Designing a minibinder against a TetR C-terminal domain-containing protein

The target is a tetracycline repressor TetR C-terminal domain-containing protein from Actinomycetota.

Target sequence: MTVDERHVFAALADELIPRAQGMPSASEAEVPTVWLDVALHARPDLIGPLREAIARAGTTAPRDSLEKLNSAHGQLFDALTTATAGAYLLNPDVRRLIGYPGQVPHPLTDDTAEYFDLLEKVVERGEIYRHASG

Starting binder sequence: SYLPVLVFAKGEGNNLIIILKLYNKDDEDSDIIEEFSYDMEDVFEDDDEEDDDEKLAKFFMDAGSDAFSVMYTLAKNQ

This is the structural model for those sequences.
Amino acid sequence: MTVDERHVFAALADELIPRAQGMPSASEAEVPTVWLDVALHARPDLIGPLREAIARAGTTAPRDSLEKLNSAHGQLFDALTTATAGAYLLNPDVRRLIGYPGQVPHPLTDDTAEYFDLLEKVVERGEIYRHASG
Amino acid sequence: SYLPVLVFAKGEGNNLIIILKLYNKDDEDSDIIEEFSYDMEDVFEDDDEEDDDEKLAKFFMDAGSDAFSVMYTLAKNQ
């Protein structure tokens, strides 16, 4: 991935994962620079579609680009969201922040109480891996 | 228009919980929030050709892709 491609990707990724509720943005979590490459190493088939998504998006209105990719280029959009979310959750600092199983939670600087308030508003969980075939 | 954004994630036991919100600059207090839960129990199941880091990467990528895909469908129906 070139420097220009990473710049375009970062704008798209920050629209998908903005800084919110004490969670870092995609860029703050080093997704465009470090963790994207780790994710693409595990799924190298995503490299081609991701680069095409970046090329179609350019540096204009990243929100409009995401909407167009989703509506007209679903495979490219899937590659983009897959790589972005996967890379974000691979970051060890993100995993520590969220209390990942088997890790010691790293203290948040300022907003831990706001996390608990958000969680009180959200109803628990579904089971996704139960139905492997249809 | 609304755009799905990841606003929070949490590990709870063997589950990865991902919380997405539909966000609109004209409706910053949107109450459309969805929680997605993904069981990690079978992530390291019998597949000796991949190391644990690759298995984990694929799990996170599948979870994120599923959550965003569902939320983008929901956003289109708003």
């Amino acid at each position: 991935m070139t420097v220009d491609e990473r710049h375009v990707f970062a704008a798209l990724a920050d629209e998908l994962i903005p800084r919110a509720q004490g969670m870092p943005s995609a860029s703050e979590a080093e997704v465009p620079t470090v963790w994207l490459d780790v994710a693409l190493h595990a799924r190298p088939d995503l490299i081609g579609p991701l680069r095409e998504a970046i090329a179609r998006a350019g540096t204009t209105a990243p929100r409009d680009s995401l909407e167009k990719l989703n509506s007209a280029h679903g495979q490219l959009f899937d590659a983009l969201t897959t790589a972005t979310a996967g890379a974000y959750l691979l970051n060890p600092d993100v995993r520590r922040l969220i209390g990942y199983p088997g890790q010691v939670p790293h203290p948040l600087t300022d907003d831990t109480a706001e996390y608990f308030d958000l969680l009180e508003k959200v109803v628990e969980r579904g089971e996704i891996y139960r139905h492997a075939s249809g | 228009s609304y755009l799905p954004v990841l606003v929070f994630a949490k590990g709870e036991g063997n589950n990865l919980i991902i919380i997405l919100k539909l966000y609109n600059k004209d409706d910053e207090d949107s109450d459309i929030i969805e929680e997605f839960s993904y069981d990690m129990e079978d992530v390291f199941e019998d597949d000796d050709e991949e190391d644990d880091d690759e298995k984990l990467a694929k799990f996170f990528m599948d979870a994120g892709s599923d959550a965003f895909s569902v939320m983008y469908t929901l956003a289109k129906n708003q």

All structures and binding effects described here come from computation, not experiment.

What does K25V + E35R + E54M do to the starting binder, our first reference? The combination is predicted to be neutral. The pose shifts, and the new V25, R35 and M54 settle against target R63, L119 and A42, respectively. Binder L3 and Y23 lose contacts with target L66 and R63, which may cancel any gain. The reference stays.

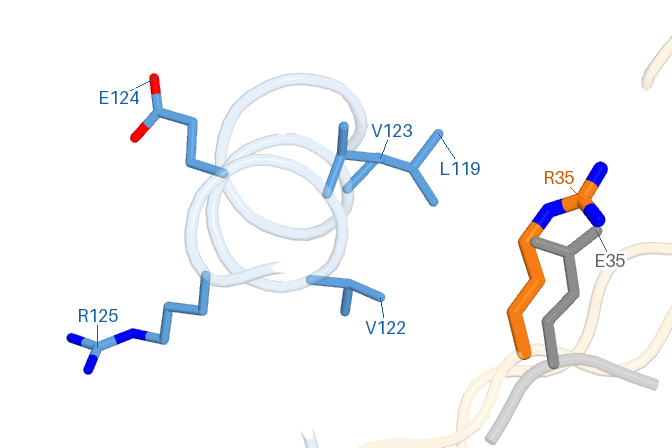
E35R near target L119, V122 and E124, with the old side chain gray, the new one orange and target residues blue. Here and below, any dashes link polar atoms that lie close in one sampled model; some don't hold up in repeat predictions, and the text doesn't count them.

How does Y72R fare on its own? Predicted binding is far stronger. The helix tyrosine rested against target N70 and F77. In a shifted pose, arginine keeps that packing, hydrogen-bonds to N70, including its backbone, and forms a salt bridge with target D78. A long side chain with a positive tip seems well matched to this partly aromatic, partly acidic patch. This candidate becomes the reference.

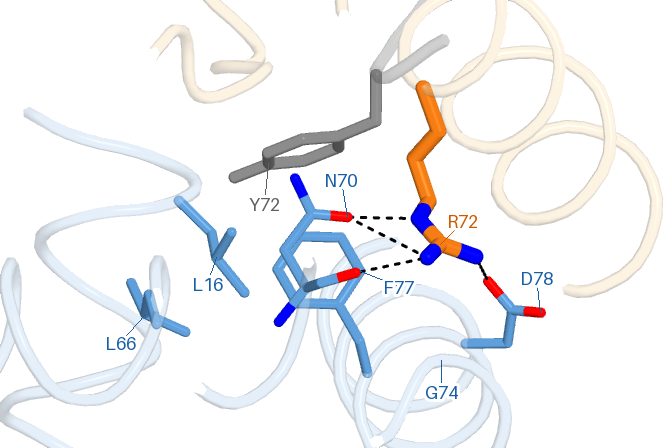
Y72R with target N70, F77 and D78.

What about adding D42M + F60S + F68Y? This candidate ranks worse and is dropped. Binder F60 lay against target G86, L89, L90 and R95; serine gives up the last two, though it hydrogen-bonds to target Y100. Binder Y68 bonds to the backbone of target L16, and M42 reaches target S133. Losing the ring's hydrophobic coverage plausibly outweighs these additions, but no swap is tested alone.

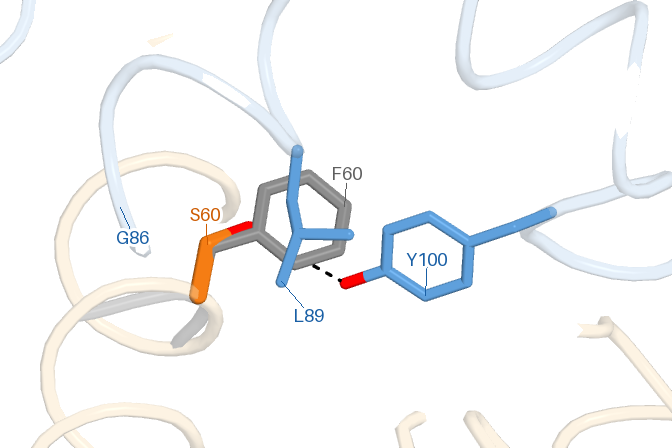
F60S with target G86, L89 and Y100, the old binder overlaid on the new pose.

Where does V7T + G11M + E54V land? It ranks better and becomes the reference. Binder G11 offered only a backbone hydrogen bond to target I98; methionine keeps it and lays a side chain along target I98, G99 and Y100. As the pose shifts, binder V54 packs against target A42, which glutamate only grazed, while T7 loosens its contact with target A20. The added nonpolar packing may explain the gain, though the credit cannot be divided.

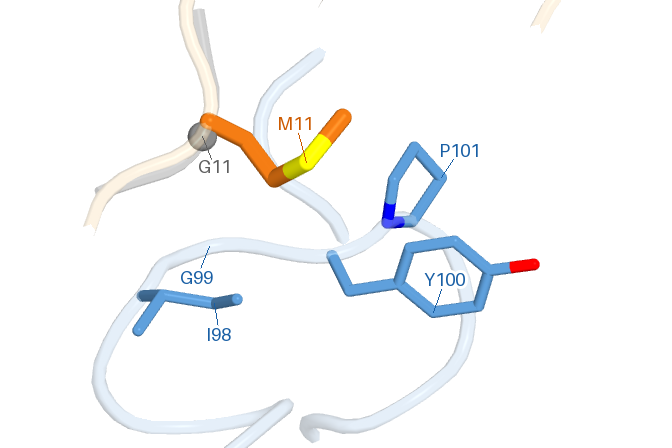
G11M beside target I98, G99, Y100 and P101.

How does P4I + Y23A + A57Q compare? The calculation disfavors it, so the reference stands. Binder I4 only brushes target F77, where proline sat snugly, and A23 loses the tyrosine's contact with target R63. Binder Q57 still meets target L90. Binder L3 also leaves target E67, N70 and F77, suggesting a poorer fit at the start of the first strand.

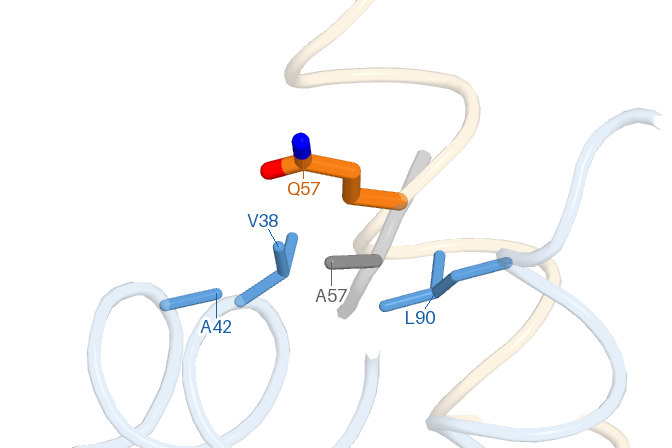
A57Q with target V38, A42 and L90.

What happens with L6F + A9I + M11L? Predicted binding is much weaker, and the swaps are discarded. Binder F6 adds contact with target A85, and I9 presses against target Y88, L89 and I98. Binder L11 keeps its backbone bond to target I98 but no longer packs against it. Extra bulk may seat the strand less comfortably, although the contacts do not clearly explain so large a drop.

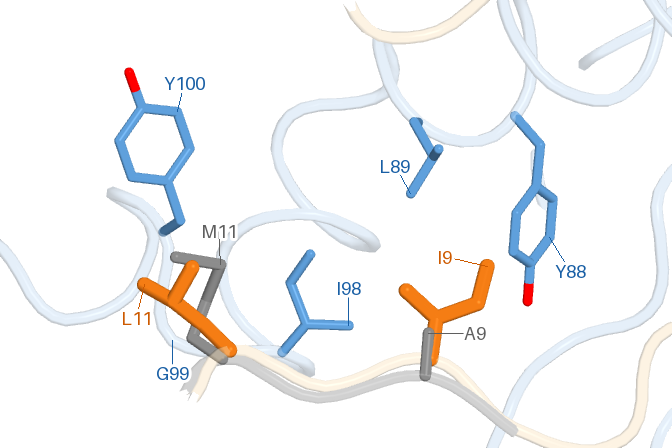
M11L and A9I with target Y88, L89, I98 and Y100, the old binder overlaid on the new pose.

And P4V + V54W + F68H? This candidate is far inferior by the score and is set aside. Binder W54 touches target H41 as well as A42, but V4 loses target F77, and H68 keeps target T81 while losing A85. Binder L3 again sheds contacts. The loss of nonpolar packing around positions 4 and 68 is a possible cause.

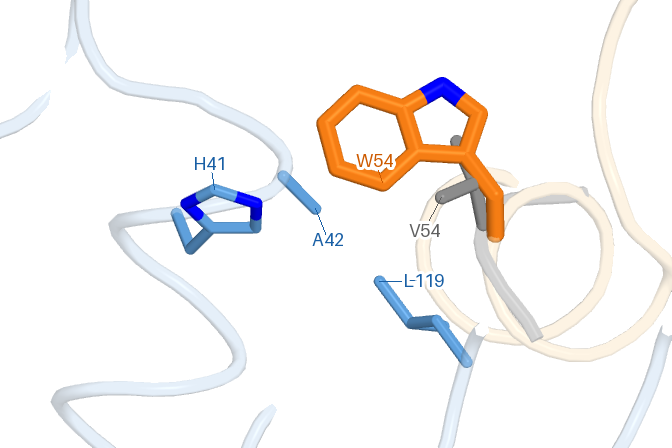
V54W with target H41, A42 and L119, the old binder overlaid on the new pose.

Does I33E matter? It ranks about the same, leaving the reference in place. Neither side chain at this third-strand position makes steady contact with the target, which probably explains why a new charge is tolerated.

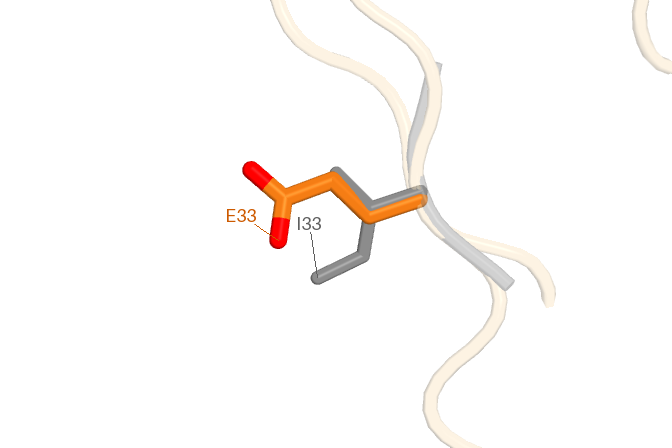
I33E, with no target residue close enough to draw.

What comes of A9S + Y23R + M61V? The calculation strongly disfavors the set, and it is not kept. Binder M61 spanned target A39, R43, T82 and G86, whereas the shorter, branched valine reaches only R43 and G86. Binder R23 trades packing on target R63 for a backbone hydrogen bond, and S9 stays in glancing contact. Lost reach at position 61 is a reasonable but unproven explanation.

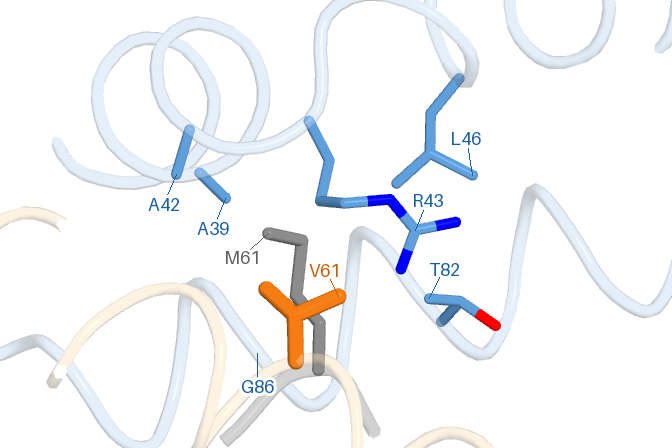
M61V with target A39, R43, T82 and G86.

How does M61Q do by itself? The swap is predicted to be neutral and is not carried forward. Glutamine retains the methionine's partners and hydrogen-bonds to the backbone of target A39. Set beside the valine candidate, this suggests that length matters more here than a strictly nonpolar side chain.

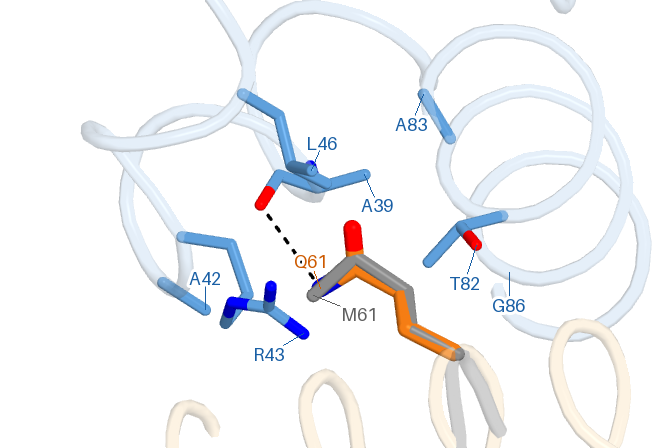
M61Q with target A39, R43, T82 and G86.

What is the effect of Y2Q + L56I + A57Y? It ranks far worse, and the reference holds. Binder Q2, like the tyrosine, only grazes target N70, while I56 gains target Y100. Binder Y57 extends beyond target L90 to R95, L118 and L119. The pose shifts, and binder F60 and V54 lose target L90 and A42, so the large ring may be displacing the helix.

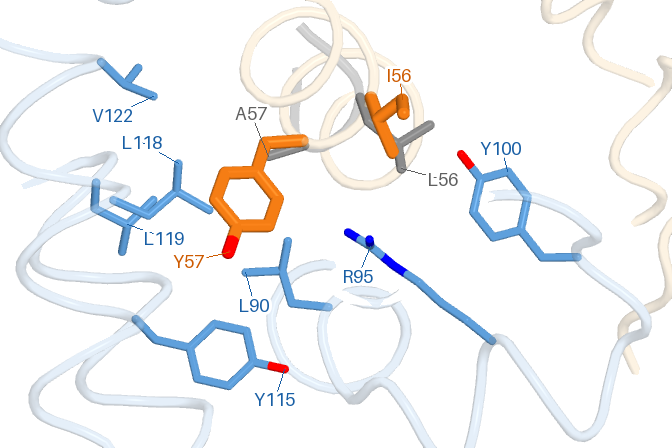
A57Y and L56I with target L90, R95, Y100 and L119, the old binder overlaid on the new pose.

Does K21R change anything? Predicted binding is essentially unchanged, as is the reference. The lysine had no steady target partner, and arginine keeps the same charge while only skimming target Q21.

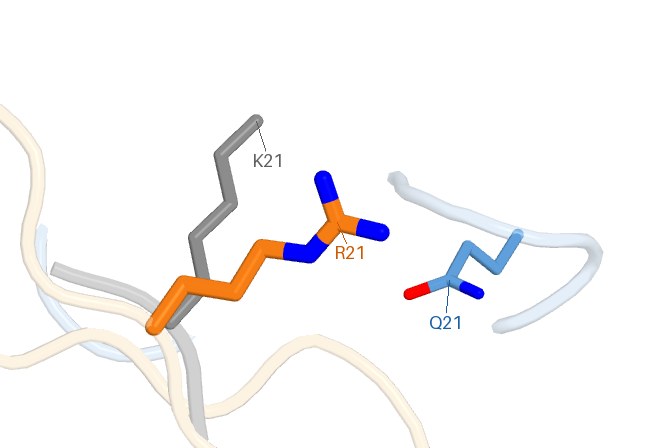
K21R near target Q21.

What about E35H? It is level with the reference by the score and is not adopted. Neither glutamate nor histidine engages the target steadily, so there seems little to gain or lose.

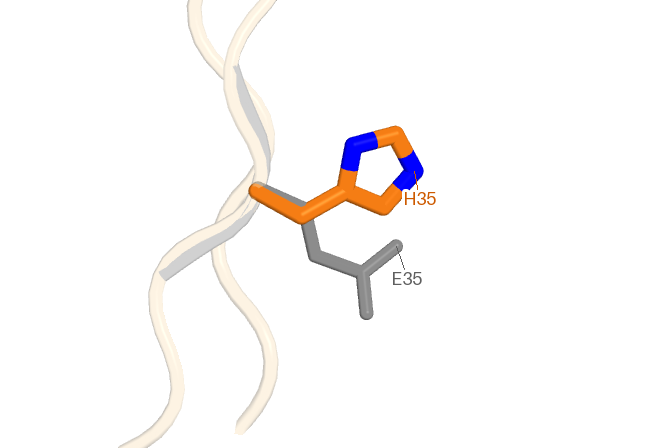
E35H, the old binder overlaid on the new pose, with no target residue close enough to draw.

How does A9G + A57V + K58A turn out? It is predicted to be strongly deleterious and is dropped. Binder V57 adds target L119 to its contact with L90, but A58 loses the lysine's packing on target A42. Binder V54 also leaves A42, and M61 leaves target T82, hinting at a less well seated helix. Glycine at position 9 hardly touches the target and might destabilize the strand.

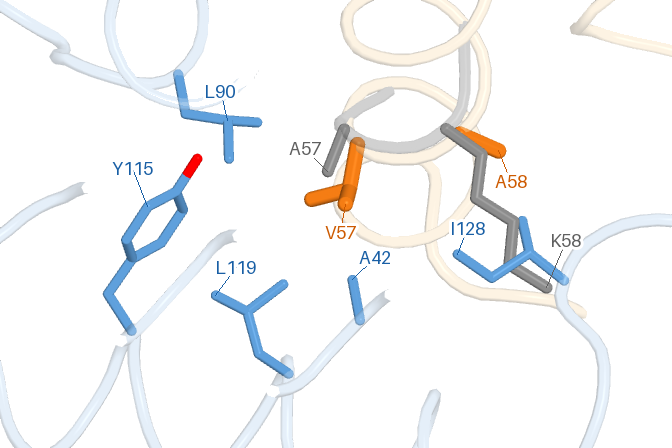
A57V and K58A with target A42, L90 and L119, the old binder overlaid on the new pose.

Where does P4L + L56R + F68H fall? It ranks far worse, so the reference remains. The swaps replace binder P4, which met target F77; F68, which met target T81 and A85; and L56, which skirted target L90, R95 and Y100. The calculation finds no reliable placement for this candidate, so its contacts cannot tell us why.

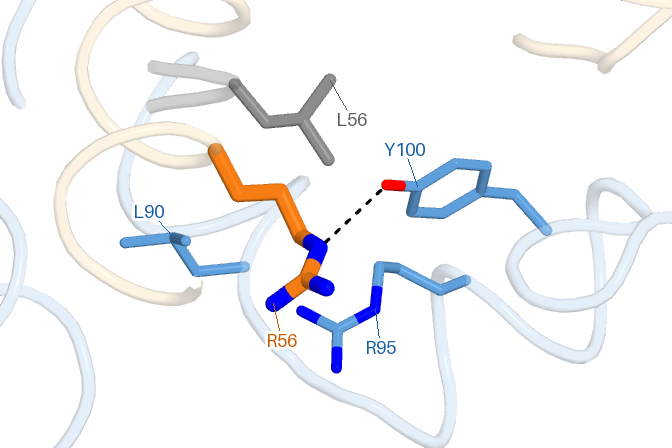
L56R with target L90, R95 and Y100.

What does V5K bring? The calculation shows no clear preference, and valine stays. Lysine preserves the contact with target P18 and forms a salt bridge with target E15, but it also approaches the positive target R63. That repulsion, with some packing lost as the pose shifts, may offset the new pairing.

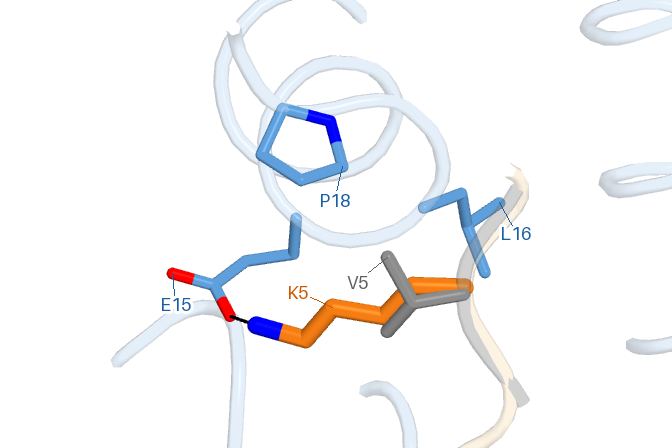
V5K with target E15, L16 and P18, the old binder overlaid on the new pose.

And S69K? This swap is predicted to be neutral and is left out. Serine had no steady partner; lysine touches target D78 without forming a salt bridge. That acid already pairs with binder R72, so another positive charge may have little to add.

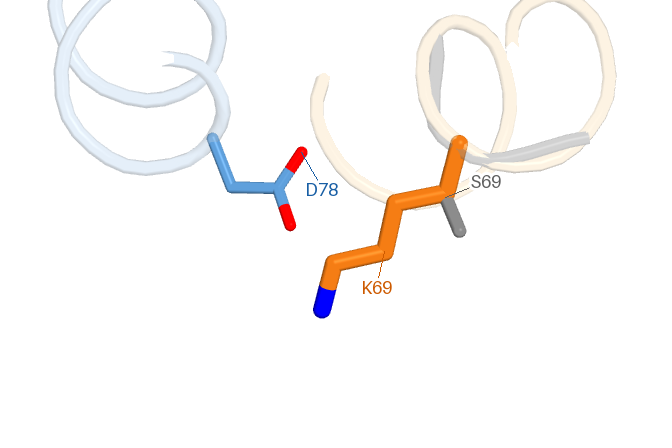
S69K beside target D78.

How does F60Y perform? It ranks alongside the reference, which is retained. Tyrosine covers target G86, L89, L90 and R95 as phenylalanine did, and hydrogen-bonds to R95. Binder M11 and M40 lose contact with target Y100, perhaps balancing the new bond.

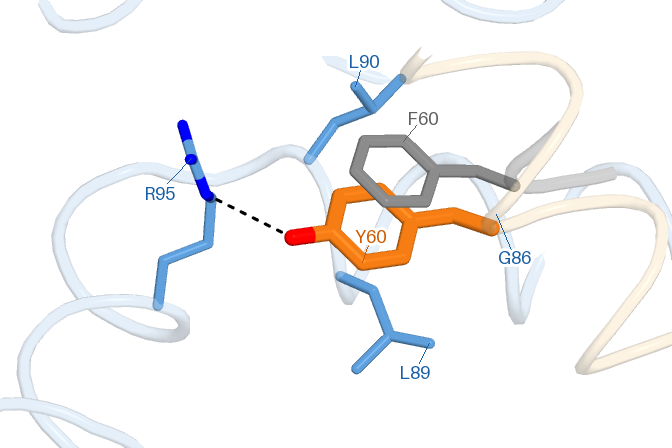
F60Y with target G86, L89, L90 and R95.

What of Y2W + L6M + F60Y together? Predicted binding is again about the same, so the reference is unchanged. Binder W2 makes a backbone hydrogen bond to target N70. Binder M6 keeps the leucine's backbone bond to target L16 and contact with I17, and adds target Y88, while Y60 again bonds to target R95. Packing lost by binder L3 and M11 may offset these gains.

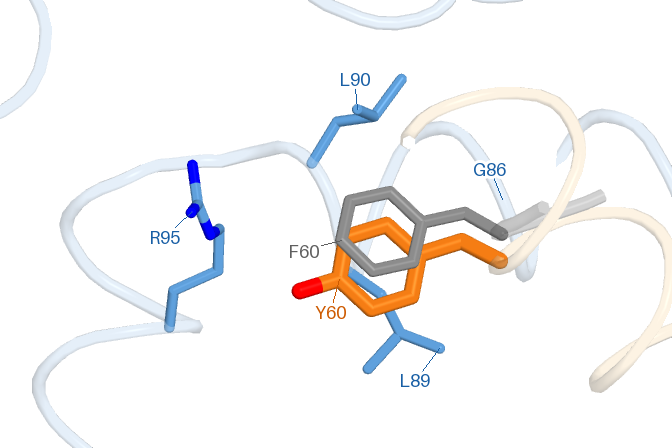
F60Y in this combination, with target G86, L89, L90 and R95.

The best design overall carries V7T + G11M + E54V + Y72R. It ranks far better than the starting binder, and its interface is predicted with confidence.

Final binder sequence: SYLPVLTFAKMEGNNLIIILKLYNKDDEDSDIIEEFSYDMEDVFEDDDEEDDDVKLAKFFMDAGSDAFSVMRTLAKNQ

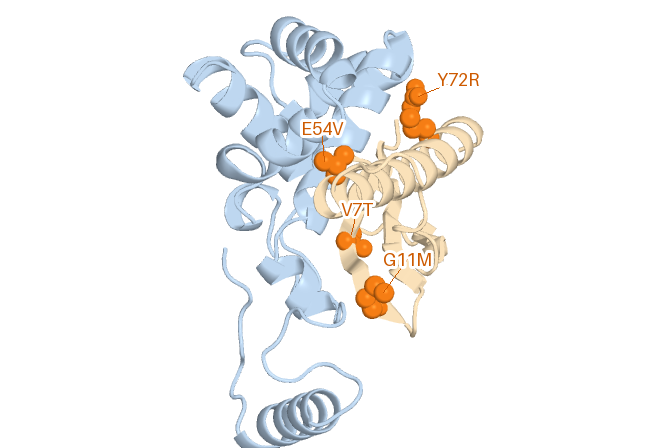
The final complex, with the target pale blue, the binder pale orange and side chains that differ from the start as orange spheres.

The predictions favor a binder that meets this target with both a strand and a helix. On the strand, binder positions 6 and 11 make backbone hydrogen bonds to target L16 and I98. Nonpolar side chains line this edge, with L3 against target L66 and F77, P4 against F77, F8 against M23, and M11 along I98 to Y100.

On the helix, the clearest preference is arginine at position 72, joining target N70, F77 and D78. Position 60 suits an aromatic ring over target L89 and L90, and position 61 a long, unbranched side chain, methionine or glutamine, reaching target A39 and T82. Binder V54 and K58 cover target A42, S65 hydrogen-bonds to target T82, and F68 rests on target T81 and A85.

The predictions argue against shortening binder positions 60 or 61, enlarging A57, or replacing P4, A9, Y23 or F68, though all these warnings come from combined swaps. Changes at the binder's peripheral positions 21, 33 and 35 make little predicted difference, and an extra hydrogen bond or salt bridge is not enough by itself to make a candidate rank better.